# A nanobody against the helical face of a DUF2059 protein

The nanobody reviewed here covered a helical face of a DUF2059 domain-containing protein from the Bacteroidota/Chlorobiota group. Two stretches of the target formed this surface, mixing leucines and alanines with acidic, basic and uncharged polar side chains. The starting design met it mainly through the CDR3 loop.

Target sequence: MFKTFIVAVVLVGASLASHAQISKEELAIVKGIFGMDKREIVTTTIKMTPSDSLKFWPIFDQYEIDRKSLSLARIKLVHAFVSQYPDFTDDEINELMEGAIDLEANQLKLMETYYHKFKKVAAAMVAGQWLQVESYINLAVKLAVQEKLPFIGDIKLKPLKK

Starting nanobody: QVQLQESGGGLVQAGGSLRLSCAASGSTLGVNFMGWYRQAPGKEREFVAGIRNSGSTLYADSVKGRFTISRDNAKNTVYLQMNSLKPEDTAVYYCAVSYVLLDGRFAKLFQDLIYWGQGTQVTVSS

Structure prediction before any mutation:
Amino acid sequence: MFKTFIVAVVLVGASLASHAQISKEELAIVKGIFGMDKREIVTTTIKMTPSDSLKFWPIFDQYEIDRKSLSLARIKLVHAFVSQYPDFTDDEINELMEGAIDLEANQLKLMETYYHKFKKVAAAMVAGQWLQVESYINLAVKLAVQEKLPFIGDIKLKPLKK
Amino acid sequence: QVQLQESGGGLVQAGGSLRLSCAASGSTLGVNFMGWYRQAPGKEREFVAGIRNSGSTLYADSVKGRFTISRDNAKNTVYLQMNSLKPEDTAVYYCAVSYVLLDGRFAKLFQDLIYWGQGTQVTVSS
């Protein structure tokens, strides 16, 4: 059964989850899509002067620390969703959707904050490239996760074939 | 990490008022939720009131109509106005901040993502 399979995979990850375990699962998704981790992606795609590089990487490392708290919250939200699927009350639906909205708003705010921090110490080209790369990686990971989840009420989306 | 500075607790007679405040600082940005929990001796910590960046508020049933939460986003500071205080409001009040609030069936799952203040004592005498 689709619910049982998803619940088993998600519960194992979530029930054993720590910040280190969450990072490992995200790392596997990123490596599966891109063949390298996020630090390697940035290193090979964003070219910086030595001066910009010295100022960039401490801010990047702090961004990654702050982002992991959101990633943990997102996995807990997926766990809560899967544990109740398919049977939700209206109150449970609202609670989960408000939580999902909170996460998206916080992720956007976090990226905005760090774009300005990067721009303050490095060229706007570097800050802009980081934002585009980060946005792309976030979208790719979200899609990979969303493709494995049902919709409330088991509705179906059928995009046109390419 | 987030650092929290609470103030405003104390001793007050039943029917009186107190105003708590909590300022959040640190490297963490985008704090979406700020709020208050309380813990009476021998009891579990319980939710009191919360407010989102948007201004949306949530109150425990036991304090609705008596307590008012507000927020100054420019100062990253949350306030709790406590009116019509009762002896059963006696507790240590903890400032809480989080990136997400789940306020119903799932709230306990997210408790480990809350950043806590050190607490301020509120004592309501009869």
């Amino acid at each position: 059964m689709f619910k049982t399979f998803i619940v088993a995979v998600v519960l194992v990850g979530a029930s054993l989850a720590s910040h280190a375990q969450i990072s490992k699962e995200e790392l596997a998704i990123v490596k599966g899509i891109f063949g390298m981790d996020k630090r390697e992606i940035v290193t090979t795609t964003i070219k910086m002067t030595p001066s910009d590089s010295l100022k960039f990487w401490p801010i990047f490392d702090q961004y990654e620390i702050d982002r992991k708290s959101l990633s943990l919250a997102r996995i807990k939200l997926v766990h809560a969703f899967v544990s109740q699927y398919p049977d939700f009350t209206d109150d449970e639906i609202n609670e989960l959707m408000e939580g999902a909205i909170d996460l998206e708003a916080n992720q956007l705010k976090l990226m905005e904050t760090y774009y300005h921090k990067f721009k303050k110490v490095a060229a706007a080209m570097v800050a802009g490239q980081w934002l585009q790369v980060e946005s792309y990686i976030n979208l790719a990971v979200k899609l990979a996760v969303q493709e494995k989840l049902p919709f409330i009420g088991d509705i179906k989306l059928k995009p046109l074939k390419k | 990490q987030v650092q929290l500075q609470e103030s405003g607790g104390g001793l007050v007679q039943a029917g009186g008022s107190l105003r708590l405040s909590c300022a959040a600082s640190g490297s963490t940005l985008g704090v979406n939720f700020m709020g208050w929990y309380r813990q009476a001796p021998g009891k579990e910590r319980e939710f009191v009131a919360g407010i989102r960046n948007s201004g949306s508020t949530l109150y425990a049933d036991s304090v609705k109509g008596r307590f008012t939460i507000s927020r100054d986003n420019a100062k990253n500071t949350v306030y709790l106005q406590m009116n019509s205080l009762k002896p059963e409001d006696t507790a240590v009040y903890y400032c809480a901040v989080s990136y997400v609030l789940l306020d119903g069936r799932f709230a306990k799952l997210f408790q480990d993502l809350i950043y806590w203040g050190q607490g301020t004592q509120v004592t309501v005498s009869s």

All structures and outcomes were computed, with each mutant judged on its predicted interface and nothing measured. Residues are numbered sequentially along each chain, without an antibody numbering scheme, and edits always refer to the binder.

## 1. Positions 102 and 113

The first mutant changed leucine 102 to lysine and leucine 113 to tyrosine, both in CDR3. Binder Leu102 had rested against target Leu77 and Glu95, and binder Leu113 against target Ala73 and Lys76.

It ranked worse than the starting design. The model could not place it reliably, so its contacts were unknown. A charge beside a target leucine or a bulky ring at 113 could each have been unfavorable.

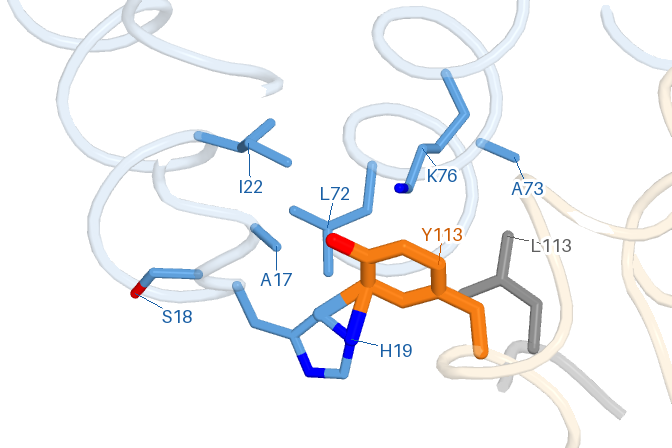
Leucine 113 to tyrosine near target Leu72, Ala73 and Lys76, with the old side chain gray, the new one orange and target residues blue. Here and below, any dashes link polar atoms that lie close in one sampled model; some don't hold up in repeat predictions, and the text doesn't count them.

## 2. Positions 104 and 112

Next came glycine 104 to isoleucine and aspartate 112 to asparagine. The glycine backbone had hydrogen-bonded to target Glu95, while the aspartate had formed a salt bridge with target Lys76.

The pair came out far behind in the prediction, with no dependable binding geometry. Asparagine lacks the charge for that salt bridge, and branched isoleucine may have restricted a backbone shape available to glycine.

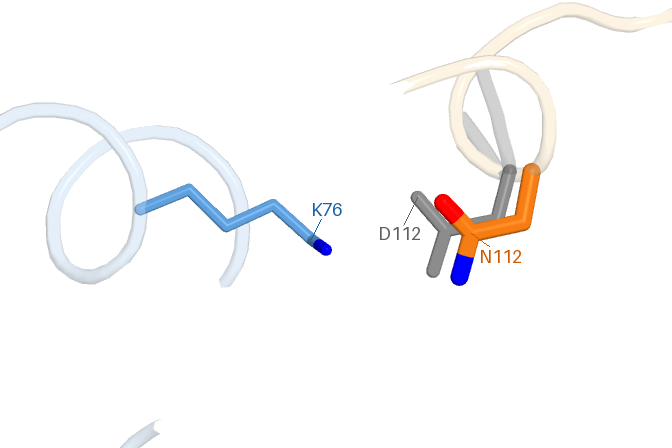
Aspartate 112 to asparagine beside target Lys76, with the mutant laid onto the earlier design's pose.

## 3. Positions 27 and 104

This mutant combined serine 27 to arginine with glycine 104 to arginine. The CDR1 serine had only grazed target Gln62 and Asp66, and the glycine had made its backbone bond to target Glu95.

Predicted affinity was lower, and the placement was again uncertain. Although both arginines replaced residues near target acids, opposite charge was apparently not enough. Losing the glycine's flexibility was one possible cause.

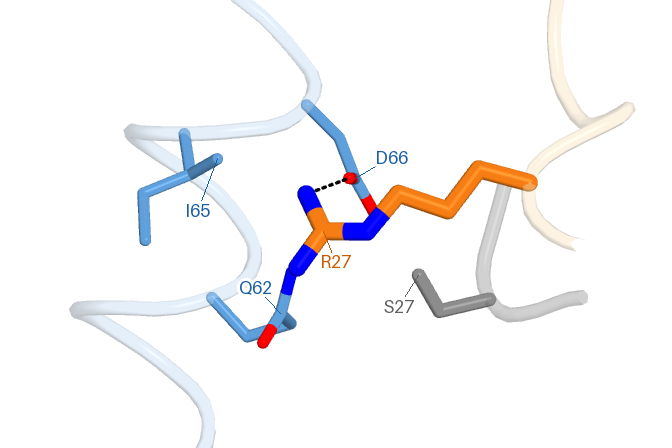
Serine 27 to arginine near target Gln62, Ile65 and Asp66.

## 4. Positions 27 and 99

Here the edits were serine 27 to lysine, at the fringe near target Gln62 and Asp66, and tyrosine 99 to phenylalanine in CDR3. The tyrosine had lain against target Ser69 and Leu70, its backbone hydrogen-bonded to target Asn106.

The combination was predicted to be very damaging. Phenylalanine removes only a hydroxyl, and without a trustworthy model of the complex, the contacts could not explain so large a drop.

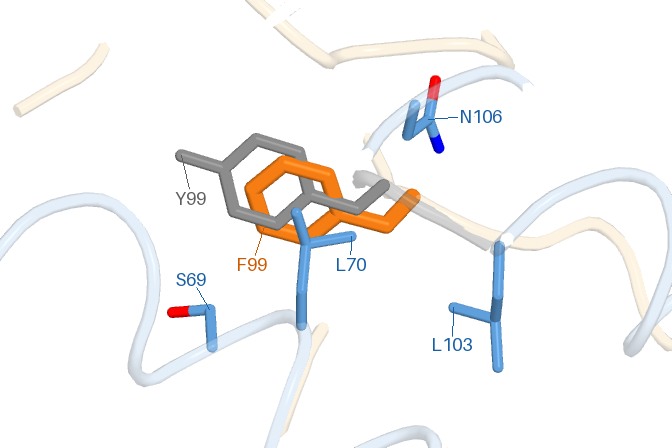
Tyrosine 99 to phenylalanine among target Ser69, Leu70, Leu103 and Asn106.

## 5. Positions 28 and 102

Threonine 28 to isoleucine was paired with leucine 102 to methionine. The CDR1 threonine had brushed target Asp66, and the leucine had sat against target Leu77 and Glu95.

This mutant ranked better and became the best design so far, so both edits were carried forward. Binder Ile28 had no consistent partner, Met102 lay against target Glu95, and binder Tyr99 gained packing on target Asn106. Flexible, nonpolar methionine may have let the loop settle more comfortably, but the contacts did not show which edit helped.

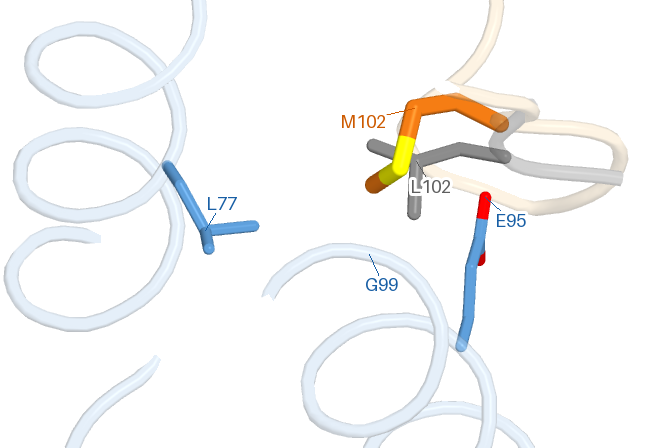
Leucine 102 to methionine near target Leu77, Glu95 and Gly99.

## 6. Positions 105 and 109

The edits were arginine 105 to asparagine and leucine 109 to glycine. The arginine had made a salt bridge with target Glu92 and hydrogen bonds to target Gln84 and Glu95. The leucine had covered target Ala80 and bonded through its backbone to target Lys76.

The mutant came out behind the best design so far. Binder Asn105 offered target Glu92 only a hydrogen bond and no longer reached Gln84, while binder Gly109 left target Ala80 without its packing partner. The backbone bonds survived, suggesting that the lost side-chain interactions mattered.

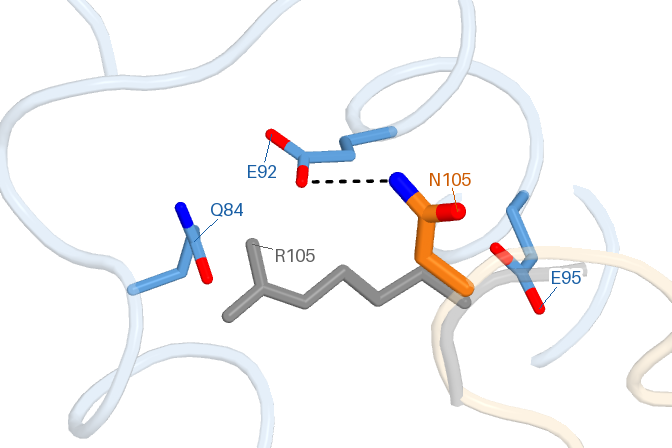
Arginine 105 to asparagine beside target Gln84, Glu92 and Glu95.

## 7. Positions 27 and 99

Serine 27 to arginine returned, now with tyrosine 99 to tryptophan. The serine had been marginally in touch with target Gln62 and Asp66, and the tyrosine had leaned on target Ser69, Leu70 and Asn106.

The edits were predicted to be tolerated, leaving the ranking about level, and were not kept. Binder Arg27 formed a salt bridge with target Asp66, while Trp99 added a hydrogen bond to target Ser69 and reached Leu110. These additions brought no net gain, perhaps because exposed polar contacts compete with water. The tolerance of arginine here cast more suspicion on the glycine edit in mutant 3.

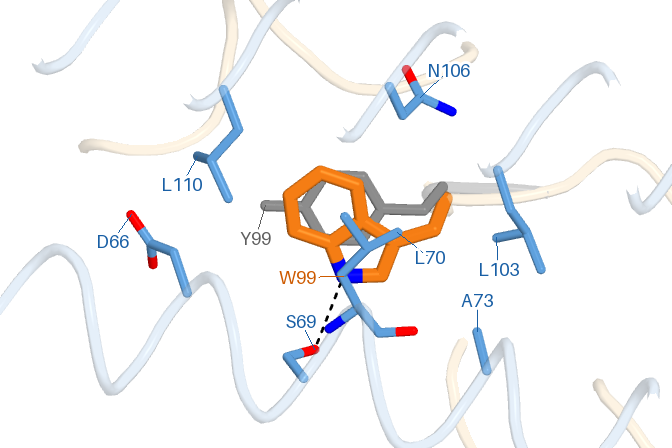
Tyrosine 99 to tryptophan near target Ser69, Leu70, Asn106 and Leu110.

## 8. Positions 103 and 114

This mutant changed aspartate 103 to lysine and isoleucine 114 to methionine. The aspartate had a backbone hydrogen bond to target Glu95, which held the negative charges close together. The isoleucine had no lasting target contact.

Predicted affinity was much lower. Binder Lys103 kept the backbone bond but formed no salt bridge, and Met114 stayed out of the interface. Backbone bonds from binder Leu101 to target Asp102 and from binder Arg105 to target Glu95 disappeared. A shift in CDR3 may have outweighed any relief of charge repulsion.

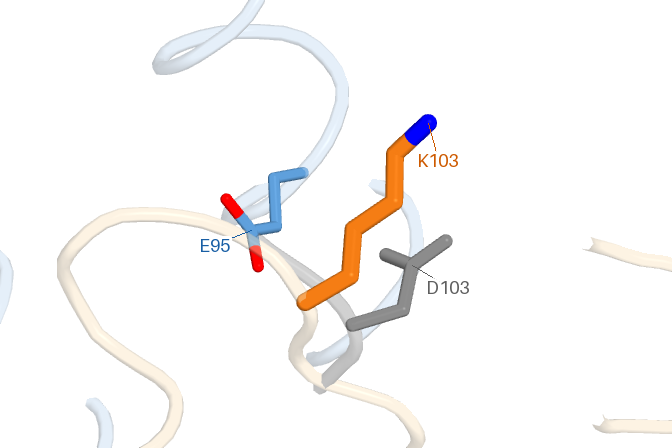
Aspartate 103 to lysine beside target Glu95.

## 9. Positions 99 and 109

Tyrosine 99 to histidine accompanied leucine 109 to isoleucine. The tyrosine had contacted target Ser69, Leu70 and Asn106, and the leucine target Lys76 and Ala80.

The mutant ranked worse. Binder His99 hydrogen-bonded to target Ser69 but lost hold of Asn106, while binder Ile109 added packing on target Lys76. Binder Leu101 and Phe106 lost their backbone bonds to target Asp102 and Glu95, respectively. New CDR1 contacts apparently did not compensate for the loosened CDR3.

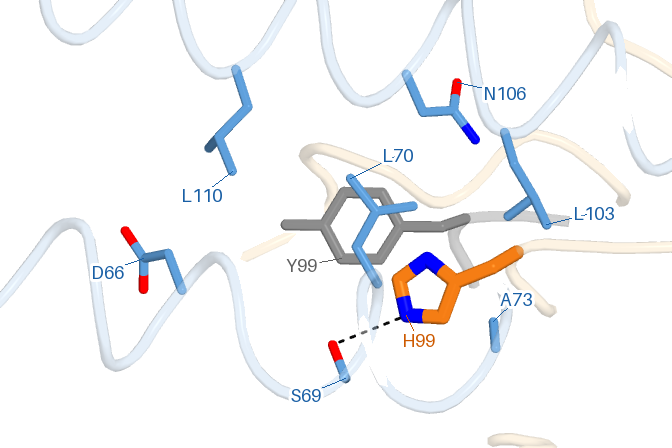
Tyrosine 99 to histidine near target Ser69, Leu70 and Asn106.

## 10. Positions 33 and 103

The next edits were phenylalanine 33 to proline and aspartate 103 to proline. The CDR1 phenylalanine had no regular target partner, and the aspartate had its backbone bond and like-charge encounter with target Glu95.

Together they were predicted to be advantageous, and both entered the best design so far. Binder Pro33 packed against target Asp102. In CDR2, Arg52 gained a salt bridge to target Glu98 and Asn53 a hydrogen bond to target Asn106. Binder Pro103 only skimmed target Glu95, and binder Phe106 lost its backbone bond there. Closer CDR2 engagement, stiffer loops or removal of the repelling acid could have repaid those losses.

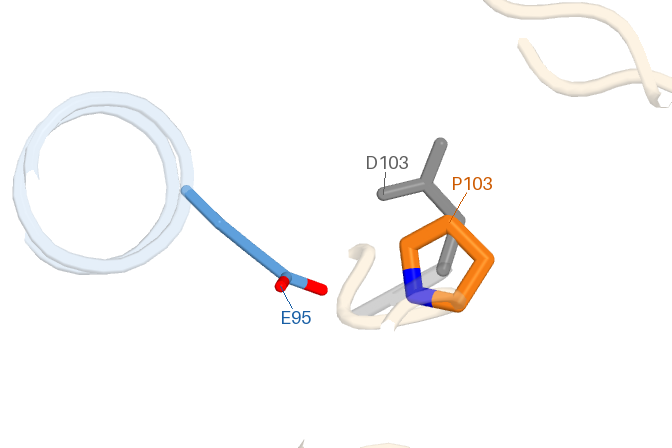
Aspartate 103 to proline beside target Glu95.

## 11. Positions 33 and 102

This mutant carried proline 33 to lysine and methionine 102 to tyrosine. The proline had touched target Asp102, and the methionine by now nestled against target Leu77, Glu95 and Leu96.

It ranked far worse, and no convincing arrangement of the complex emerged. A rigid ring may have been too wide for the methionine's site, or lysine may have disturbed the fit at the end of CDR1.

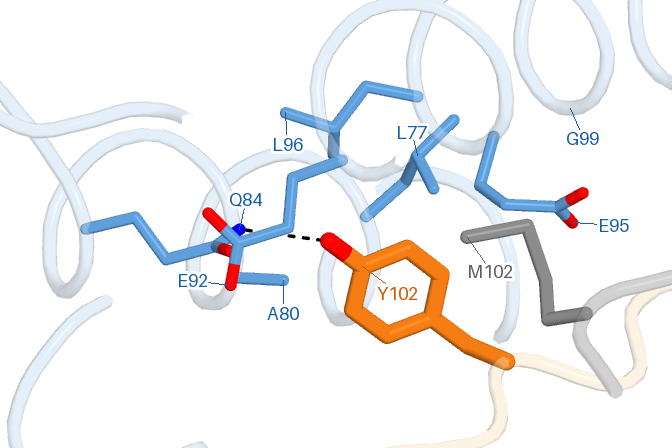
Methionine 102 to tyrosine among target Leu77, Glu95, Leu96 and Gly99.

## 12. Positions 32 and 110

Asparagine 32 to leucine was tried with phenylalanine 110 to leucine. The asparagine had at this stage only fleeting contact with target Asn106, whereas the phenylalanine had spanned target Lys76 and Leu77.

Predicted affinity fell. Binder Leu32 remained peripheral, and binder Leu110 kept target Lys76 but lost Leu77. The smaller side chain probably left that hydrophobic spot less well covered, though the edits were not separated.

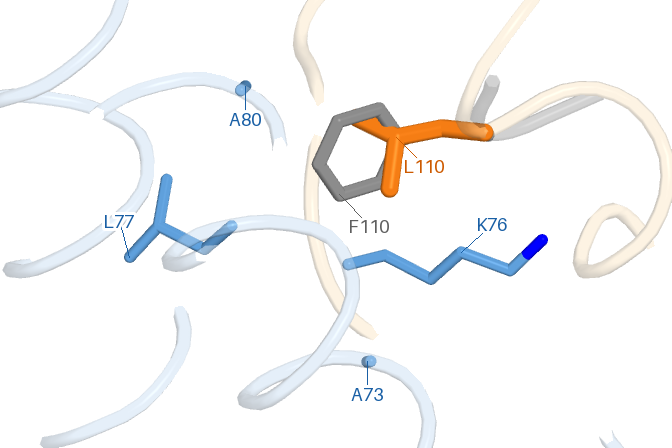
Phenylalanine 110 to leucine near target Ala73, Lys76, Leu77 and Ala80.

## 13. Positions 103 and 113

The edits here were proline 103 to phenylalanine and leucine 113 to proline. The proline had made slight contact with target Glu95, and the leucine had lain across target Leu72, Ala73 and Lys76.

The mutant fell far behind in the prediction and could not be positioned with confidence. Moving the loop's proline constraint may have reshaped CDR3, and proline at 113 would also lack leucine's reach.

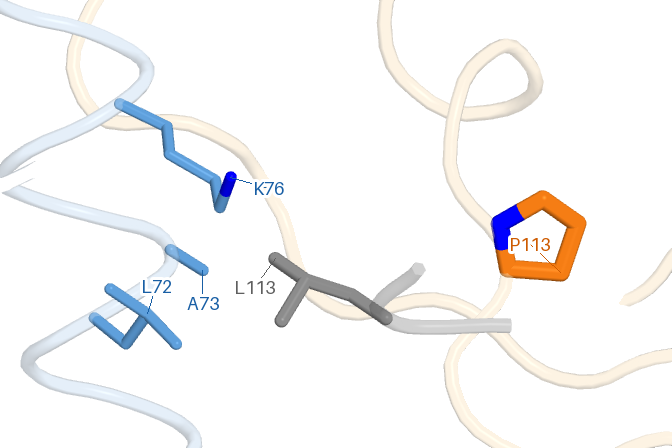
Leucine 113 to proline beside target Leu72, Ala73 and Lys76, with the mutant laid onto the earlier design's pose.

## 14. Positions 32 and 99

Asparagine 32 to glycine was combined with tyrosine 99 to isoleucine. The asparagine had grazed target Asn106. The tyrosine had packed against target Ser69, Leu70 and Asn106, with a backbone bond to the last.

This pair came out ahead in the prediction and was kept in the best design so far. Binder Gly32 stayed at the margin, while Ile99 retained the backbone bond and the packing on target Ser69 and Leu70. An aromatic ring was evidently unnecessary at 99. No added contact explained the gain, although smaller residues might have eased the fit between the loops.

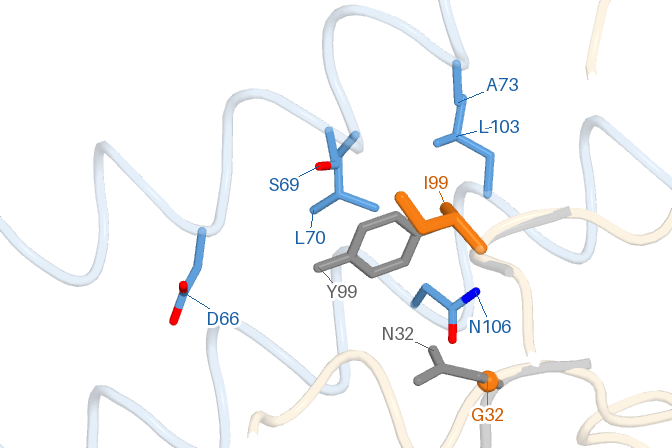
Tyrosine 99 to isoleucine and asparagine 32 to glycine, with target Ser69, Leu70, Leu103 and Asn106.

## 15. Positions 52 and 104

This mutant changed arginine 52 to isoleucine and glycine 104 to histidine. The arginine had bridged target Glu98 and Asp102, and the glycine backbone had bonded to target Glu95.

Predicted affinity was far lower. Binder Ile52 still touched target Glu98 but could form no salt bridges, while His104 kept the backbone bond and packed on target Glu95. Hydrogen bonds from binder Asn53 to target Asn106 and from binder Leu101 to target Asp102 vanished. Leaving the acids without their positive partner was a likely cause, though the glycine edit may have contributed.

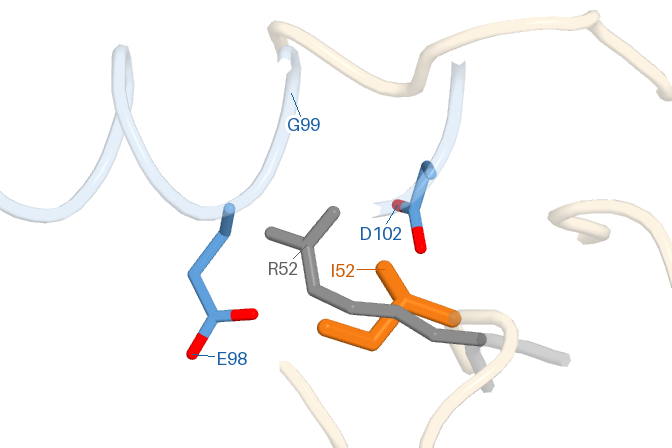
Arginine 52 to isoleucine near target Glu98, Gly99 and Asp102.

## 16. Positions 110 and 113

Phenylalanine 110 to leucine was paired with leucine 113 to tyrosine. The phenylalanine had covered target Lys76 and Leu77, and the leucine target Leu72, Ala73 and Lys76.

The prediction ranked this mutant much worse. Binder Leu110 again missed target Leu77, touching Ala73 and Lys76, while Tyr113 extended to target Ser69. Binder Asp112 lost its salt bridge with target Lys76, and binder Leu109 came off target Ala80. The redistributed bulk plausibly displaced this part of CDR3.

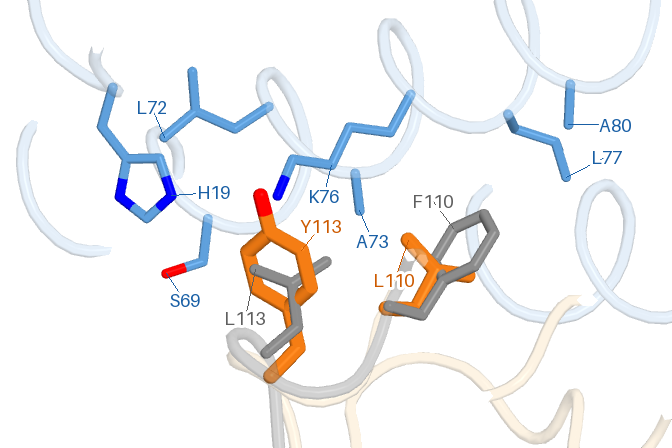
Leucine 113 to tyrosine and phenylalanine 110 to leucine, with target Ser69, Leu72, Ala73, Lys76 and Leu77.

## The resulting design

Mutant 14 was the overall best, ranking far better than the start with a confidently predicted interface. It carried Ile28, Gly32, Pro33, Ile99, Met102 and Pro103. In its model, binder Ile28 had come to rest against target Leu110 and Thr113.

Final nanobody: QVQLQESGGGLVQAGGSLRLSCAASGSILGVGPMGWYRQAPGKEREFVAGIRNSGSTLYADSVKGRFTISRDNAKNTVYLQMNSLKPEDTAVYYCAVSIVLMPGRFAKLFQDLIYWGQGTQVTVSS

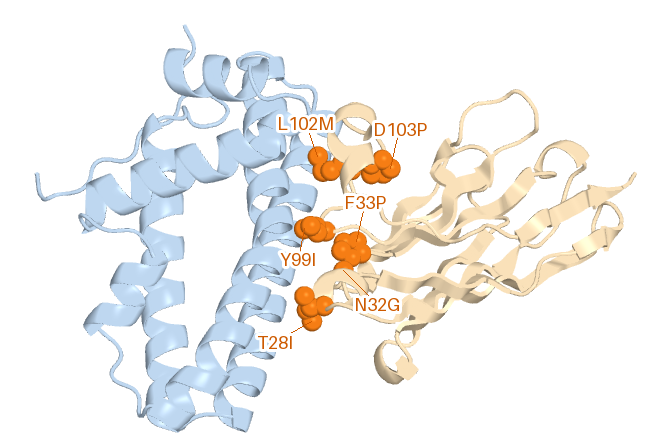
The final complex, with the target pale blue, the binder pale orange and side chains that differ from the start shown as orange spheres.

## What this target wants

Because the edits came in pairs, preferences at single positions remain inferences. The predictions favored a nonpolar CDR3 surface: binder Met102 against target Leu77 and Leu96, Phe110 over target Leu77, Leu109 on target Ala80, and Leu113 across target Leu72 and Ala73. Isoleucine sufficed at binder position 99, against target Ser69 and Leu70. Binder Val100 and Phe106 also packed against the helices but were never varied.

Around that surface, the favored designs paired binder Arg52 with target Glu98 and Asp102, binder Arg105 with target Glu92, and binder Asp112 with target Lys76. They also kept CDR3 backbone hydrogen bonds to target Lys76, Glu95, Asp102 and Asn106, with glycine at binder position 104 and prolines at 33 and 103.

The predictions argued against neutralizing those charged binder residues, replacing Gly104 or Leu113, shrinking Leu109 or Phe110, or putting lysine or tyrosine at binder position 102. Adding positive charge near a target acid was not enough to come out ahead, and preserving the fit of CDR3 appeared to matter more than adding contacts at the rim.